Fitting a nanobody to a HEPN domain

How can a nanobody grip a helical surface where aromatic rings lie among charged and polar groups? Rings offer area to cover with hydrocarbon, while buried polar groups need hydrogen-bond partners. That is the problem posed by this site on a HEPN domain-containing protein from Leptospirillum.

Target: MPNSTDHLRYAEKHESFSNYLITQNIYLGWAITGLFYAAIHYIEAFLATVNIHSSQHRTRDSIIAENENLREVFLDFQELKNDSTQARYYGSEFTSDIVQERLENLQSLKSHILSLTK

Starting nanobody: QVQLVESGGGLVQAGGSLRLSCAASGYTDSIFFMGWFRQAPGKEREGVAAMILIEDSPLYADSVKGRFTISRDKGKNTVYLQMDSLKPEDTATYYCAAILIDEAGGFNDQWGQGTQVTVSS

Structure prediction before any mutation:
């Protein structure tokens, strides 16, 4: 299983990918999907430090909502998840303004997670 | 260095199918993303379908959802684009591209030579 350091590295790779696409102002649904995967890996980096794992029986959404250290970022995570789902499955167009809002969601979530890992 | 080689393009009637292949060689451990882009004459290049490799997660342009399927060969650094229900508006040069993140965290892309897909009426 990936450890906390592995997850942080993956999160940074997804973030770099999305930032590149945002800079080019094209493929914005793909950029949003990268932001969502970065958020997942930031969350999983924290969960690895406390040996918590998501599964079919206990979803990541429920873990975030219930954990006292993570519930603060639940809305940020949900907005990223919802737009990523729209980008991947439902044909939504995304403006640069929407992408900027999702980038702010990721930065807020990232900042919170990093504060938890000292 | 990563090299990308596309194959599988050609001429096909509307409603038909083609399968594109993109093989990556060289230092492939740095590849984060592989995907397909296309460009028709007089138009800007557009993303078609892609895969974030560590997630094994497909991405699709709206215009191809339900008709095109991206997949990969886990044992080889190869991605495939299965194109079904082809339409004349799918006519374009199709490029494979990879996004790499190098040892210093630097961000690079690599592009194939392109393969022509022509869909006749």
């Amino acid at each position: 299983m990936p450890n906390s350091t592995d997850h942080l590295r993956y999160a940074e790779k997804h973030e770099s990918f999305s930032n590149y696409l945002i800079t080019q102002n094209i493929y914005l649904g793909w950029a949003i999907t990268g932001l969502f995967y970065a958020a997942i890996h930031y969350i999983e980096a924290f969960l690895a430090t406390v040996n918590i794992h998501s599964s079919q029986h206990r979803t990541r959404d429920s873990i975030i909502a219930e954990n006292e250290n993570l519930r603060e970022v639940f809305l940020d995570f949900q907005e990223l998840k919802n737009d990523s789902t729209q980008a991947r499955y439902y044909g939504s167009e995304f403006t640069s303004d929407i992408v900027q809002e999702r980038l702010e969601n990721l930065q807020s979530l990232k900042s919170h997670i990093l504060s938890l890992t000292k | 260095q990563v090299q990308l080689v596309e194959s599988g393009g050609g001429l096909v009637q509307a409603g038909g199918s083609l399968r594109l292949s993109c093989a990556a060689s060289g230092y492939t451990d740095s590849i984060f993303f592989m995907g397909w882009f296309r460009q028709a004459p007089g138009k800007e290049r557009e993303g078609v379908a892609a895969m974030i490799l560590i997630e094994d997660s497909p991405l699709y342009a709206d215009s191809v959802k339900g008709r095109f399927t991206i997949s990969r060969d886990k044992g080889k650094n190869t991605v495939y684009l299965q194109m079904d229900s082809l339409k004349p508006e799918d006519t374009a040069t199709y490029y494979c591209a990879a996004i790499l993140i190098d040892e210093a965290g630097g961000f690079n892309d690599q592009w194939g030579q392109g393969t022509q897909v022509t869909v006749s009426s």

The structures here are models, so every effect on binding is a prediction, not a measurement. Numbering runs sequentially along each chain rather than following an antibody scheme. Each candidate mutates the working design, the best nanobody so far, and is compared with it.

1. What happens on changing Gly105 to Leu, at a CDR3 position with no steady target contact? Prediction: computed binding goes up, and this becomes the working design. Leucine makes no steady contact either, so the interface does not explain the gain. Replacing glycine may restrict the loop's flexibility.

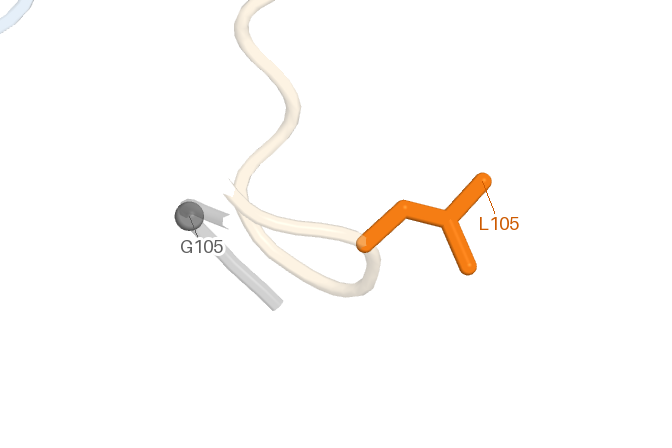
Gly105 to Leu, with the old binder overlaid on the new pose: old side chains are gray, new ones orange and target residues blue, though none is near enough to draw here. These views use one predicted model apiece and draw its polar contacts as dashes; the discussion ignores those that don't recur across predictions.

2. What about Phe32 to Tyr with Ile52 to Gln? In CDR1, Phe32 lies against target Lys13, His14 and Phe17; in CDR2, Ile52 touches target His14 and Tyr37. Prediction: computed binding goes down. Tyr32 adds a hydrogen bond to His14, but Gln52 loses Tyr37. The bond may not repay the added polarity.

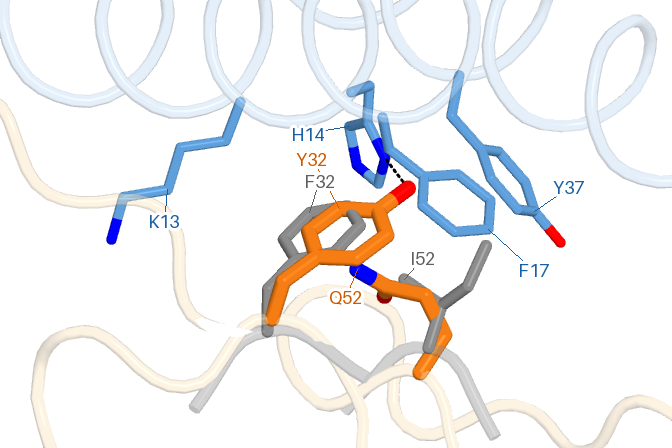
Phe32 to Tyr and Ile52 to Gln, with target Lys13, His14, Phe17 and Tyr37.

3. How does Ile52 to Thr fare with Ile101 to Phe? The first contacts target His14 and Tyr37, the second, in CDR3, target Lys13. Prediction: computed binding falls sharply. No reliable pose emerges, so lost packing at 52 and crowding at 101 are only possibilities.

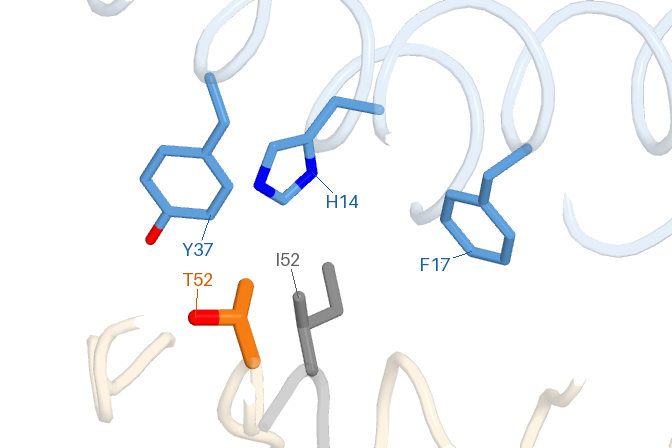
Ile52 to Thr, with target His14, Phe17 and Tyr37.

4. What follows from Phe32 to Tyr, Ala50 to Leu, Ile52 to Leu and Leu59 to Ile? Positions 32 and 52 flank target His14. In CDR2, Ala50 meets target Trp30, and Leu59 meets Trp30 and Thr33. Prediction: a large drop in computed binding. The complex cannot be modelled confidently. Shape may matter as much as hydrophobicity, though no single mutation can be blamed.

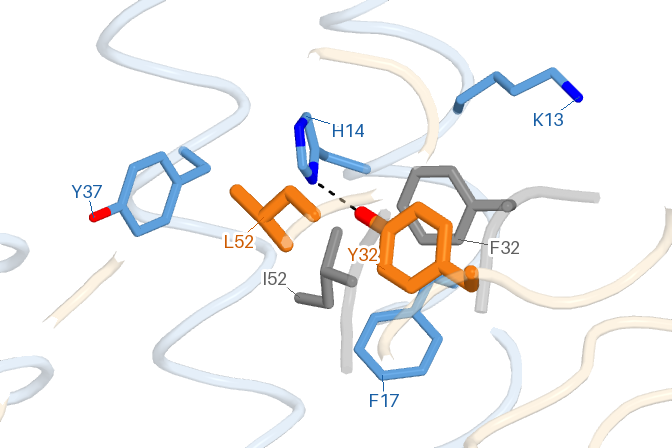
Phe32 to Tyr and Ile52 to Leu, with target Lys13, His14, Phe17 and Tyr37.

5. Suppose we combine Phe32 to Ser, Ile54 to Thr, Leu59 to Val and Glu103 to Asn? The originals touch, respectively, the target's Lys13, His14 and Phe17; Tyr10 and His14; Trp30 and Thr33; and Arg9. Prediction: computed binding goes far down, with no dependable pose. Shrinking several side chains together plausibly removes too much packing.

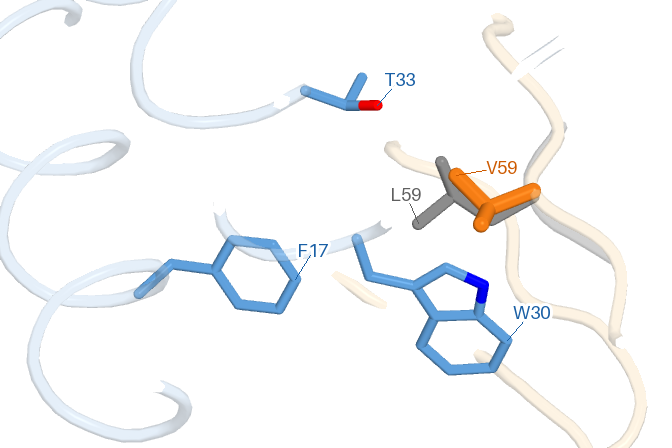
Leu59 to Val, overlaid on the earlier pose, with target Phe17, Trp30 and Thr33.

6. And Phe32 to Ser, Ile54 to Ser, Leu59 to Tyr and Phe107 to Ile? The first three cover the patches just described, while CDR3's Phe107 rests on target Tyr20. Prediction: computed binding drops steeply, and the placement is uncertain. The serines may leave target His14 poorly covered, but their effect is not isolated.

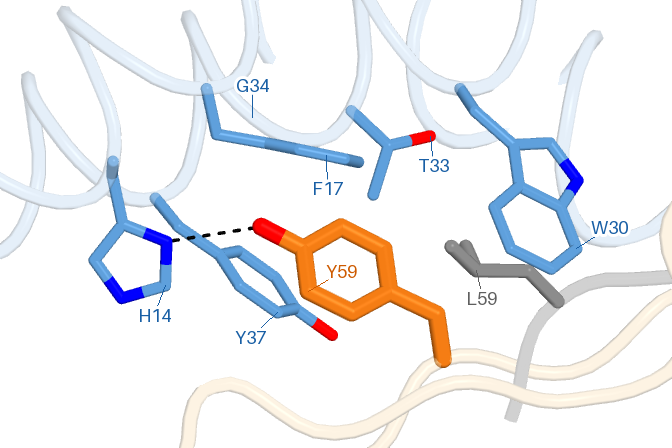
Leu59 to Tyr, with target His14, Phe17, Trp30, Thr33, Gly34 and Tyr37.

7. What comes of Phe33 to Leu with Phe107 to Val? CDR1's Phe33 touches target Phe17 and Trp30, and Phe107 touches target Tyr20. Prediction: computed binding rises, and both mutations are kept. Leu33 retains Phe17, Val107 meets target Ser16 and Tyr20, and the nanobody's framework Phe37 gains contact with Trp30. Smaller hydrophobic groups may let the surfaces settle together.

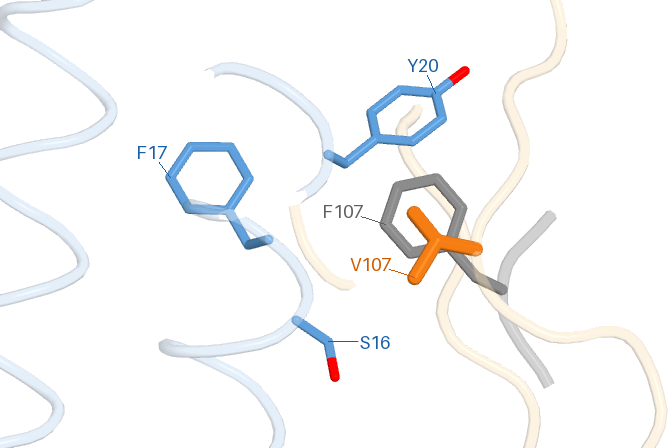
Phe107 to Val, with target Ser16, Phe17 and Tyr20.

8. What about Glu55 to Asp, Ser57 to Ala, Ile101 to Val and Asn108 to Tyr? In CDR2, Glu55 hydrogen-bonds to target His14 and His41, and Ser57 to target Tyr37. Ile101 touches target Lys13 and Phe17, while Asn108 grazes target Tyr20. Prediction: down goes computed binding. Asp55 keeps both histidine bonds, but Ala57 cannot bond to Tyr37, Val101 loses Phe17, and Tyr108 has no steady partner. Small losses may add up.

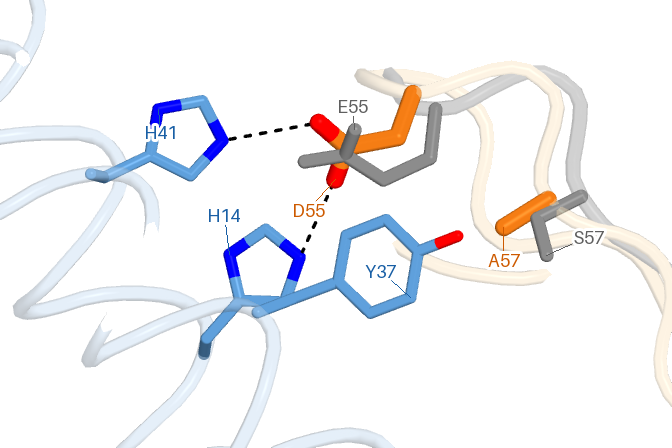
Glu55 to Asp and Ser57 to Ala, with target His14, Tyr37 and His41.

9. Does Ser30 to Asp with Asn108 to Tyr matter? CDR1's Ser30 has no steady contact, and Asn108 only brushes target Tyr20. Prediction: computed binding is about unchanged, so the working design stays. The replacements are just as peripheral, which probably explains the indifference.

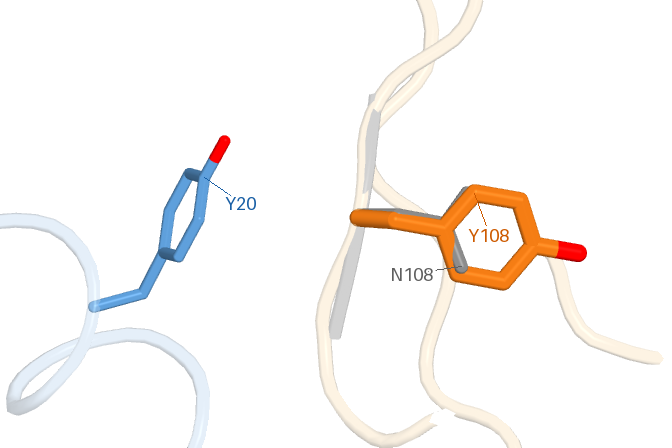
Asn108 to Tyr, with target Tyr20.

10. How does Glu55 to Asp do alongside Ser57 to Val? The originals bond to the target's histidine pair and Tyr37, respectively. Prediction: computed binding goes up, and both carry forward. Asp55 holds His14 and His41, Val57 rests against Tyr37, and the backbone of nanobody Tyr60 gains a bond to target Trp30. Valine may cover the tyrosine well enough to offset serine's lost bond, though the credit belongs to the pair.

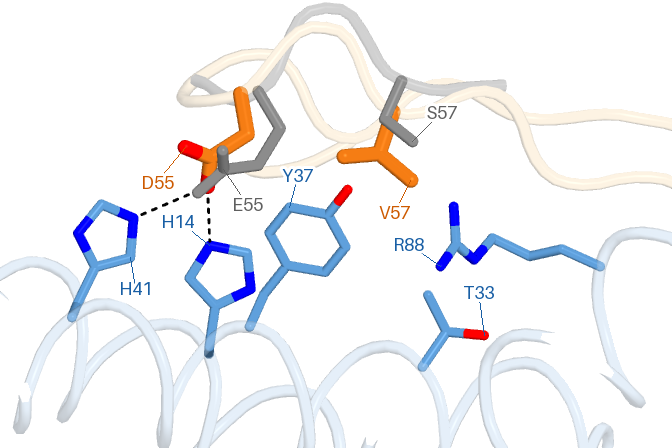
Glu55 to Asp and Ser57 to Val, with target His14, Thr33, Tyr37, His41 and Arg88.

11. What of Ser30 to Asp, Ala104 to Ser, Gly106 to Arg and Asp109 to Glu? Only CDR3's Asp109 has a steady contact, a hydrogen bond to target Tyr20. Prediction: computed binding climbs, and all four join the working design. Glu109 keeps the bond and also lies against the ring. Nanobody Leu105 now reaches target Glu12 and Lys13, and Ile101's backbone bonds to Lys13. Asp30 merely skims Lys13, and Ser104 and Arg106 have no steady partners, so the group may work by reseating CDR3.

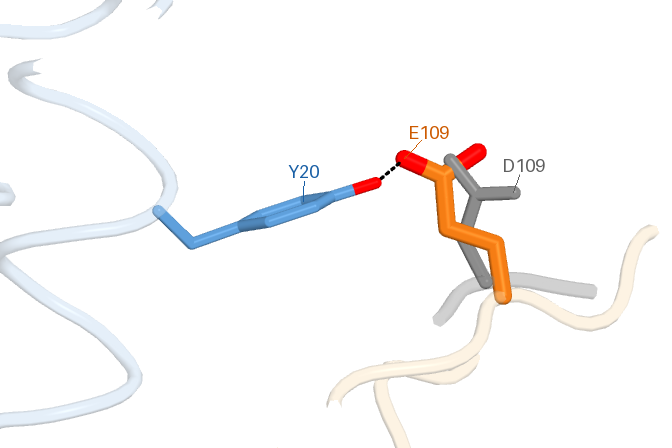
Asp109 to Glu, with target Tyr20.

12. What happens with Ala50 to Ser and Asp55 to His? Ala50 touches target Trp30, and Asp55 bonds to target His14 and His41. Prediction: computed binding declines. Those contacts survive, but nanobody Tyr60 loses its bond to Trp30, and Ile52 loses target Phe17. A hydroxyl beside the tryptophan or the missing negative charge could be responsible.

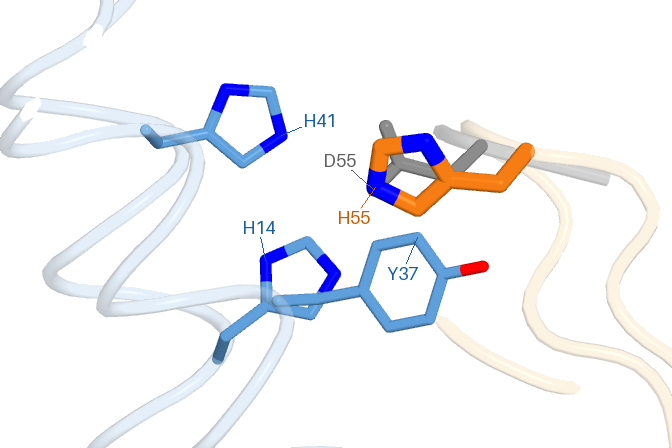
Asp55 to His, with target His14, Tyr37 and His41.

13. What about Leu105 to Gly with Val107 to Tyr? Leu105 touches target Glu12 and Lys13, and Val107 target Tyr20. Prediction: computed binding plunges. Tyr107 bonds to the target backbone at Ser16 and Phe17, but Gly105 makes no steady contact, and nanobody Ile101 and Glu109 lose packing. A looser loop carrying a bulkier ring may sit poorly.

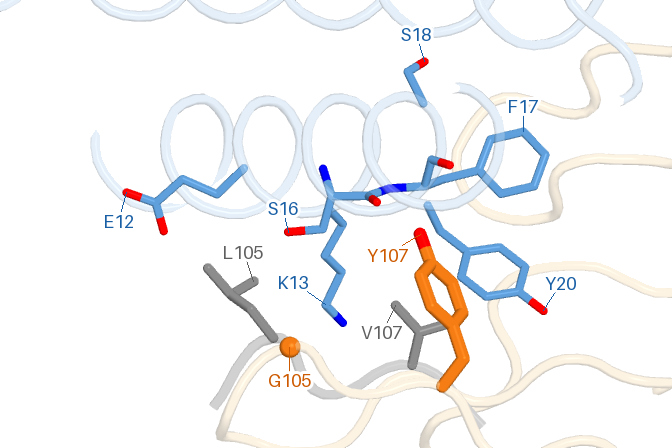
Leu105 to Gly and Val107 to Tyr, with target Glu12, Lys13, Ser16, Phe17, Ser18 and Tyr20.

14. What does Ala50 to Gln do alone, where alanine meets target Trp30? Prediction: computed binding goes down by a wide margin. Gln50 bonds to target Tyr27, but the pose shifts. In the nanobody framework, Phe37 loses Tyr27 and Trp30, and Gly47 loses its backbone bond to Tyr27. Glutamine seems too large or too polar here.

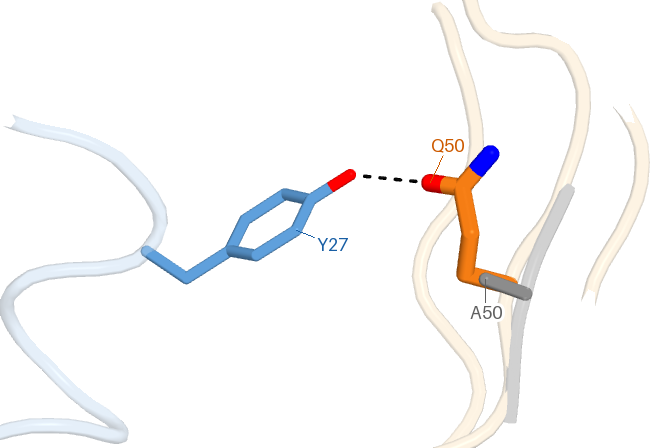
Ala50 to Gln, with the old binder overlaid on the new pose and target Tyr27 drawn.

15. How about Ile101 to Val alone? Isoleucine now touches target Lys13, Ser16 and Phe17, and its backbone bonds to Lys13. Prediction: computed binding holds roughly level, and isoleucine stays. Valine keeps only the Lys13 packing and bond, which apparently suffice.

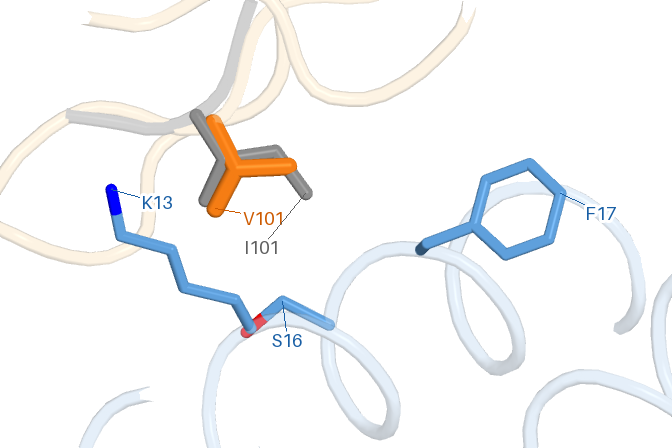
Ile101 to Val, with target Lys13, Ser16 and Phe17.

16. And Ile101 to Asp, replacing the same contacts with target Lys13, Ser16 and Phe17? Prediction: computed binding falls a long way. The backbone bond persists, but aspartate loses the packing and forms no salt bridge with Lys13. Nanobody Ile99 also loses Phe17. Since valine is tolerated, the likely cost is a charge where hydrocarbon belongs.

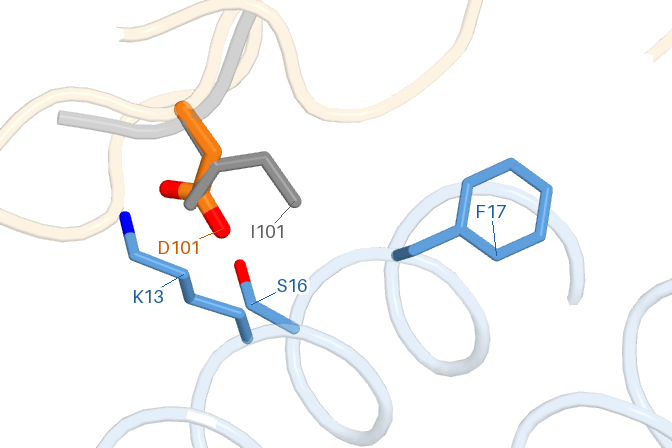
Ile101 to Asp, with target Lys13, Ser16 and Phe17.

Candidate 11 is the best overall, carrying the mutations from candidates 1, 7 and 10 as well. Its interface is confidently modelled, and its computed binding is far above the starting design's.

Final nanobody: QVQLVESGGGLVQAGGSLRLSCAASGYTDDIFLMGWFRQAPGKEREGVAAMILIDDVPLYADSVKGRFTISRDKGKNTVYLQMDSLKPEDTATYYCAAILIDESLRVNEQWGQGTQVTVSS

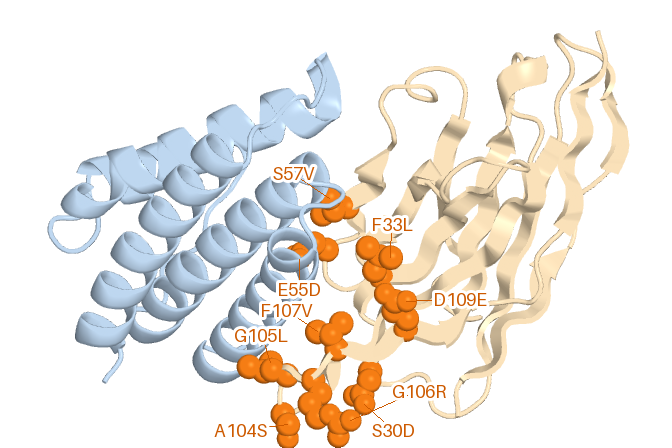
The final complex, with the target pale blue, the binder pale orange and side chains that differ from the start as orange spheres.

The predictions favor fitted hydrophobic cover for this target's rings. Nanobody Phe32, Leu33, Ile52, Ile99 and Ile101 surround target Phe17, with valine also acceptable at 101. Nanobody Phe37, a small Ala50 and Leu59 meet target Trp30. Valines at 57 and 107 suit target Tyr37 and Tyr20, while nanobody Ile54 covers target Tyr10 and Leu105 lies along target Glu12 and Lys13.

They also favor acids with specific partners: nanobody Asp55 for target His14 and His41, and Glu109 for target Tyr20. Framework Asp62 and Lys65 add bonds to target Ser92 and the Ala87 backbone. The models argue against a long polar side chain at 50, an acid at 101, shrinking several core contacts to small or polar residues at once, and giving up packing for an extra hydrogen bond.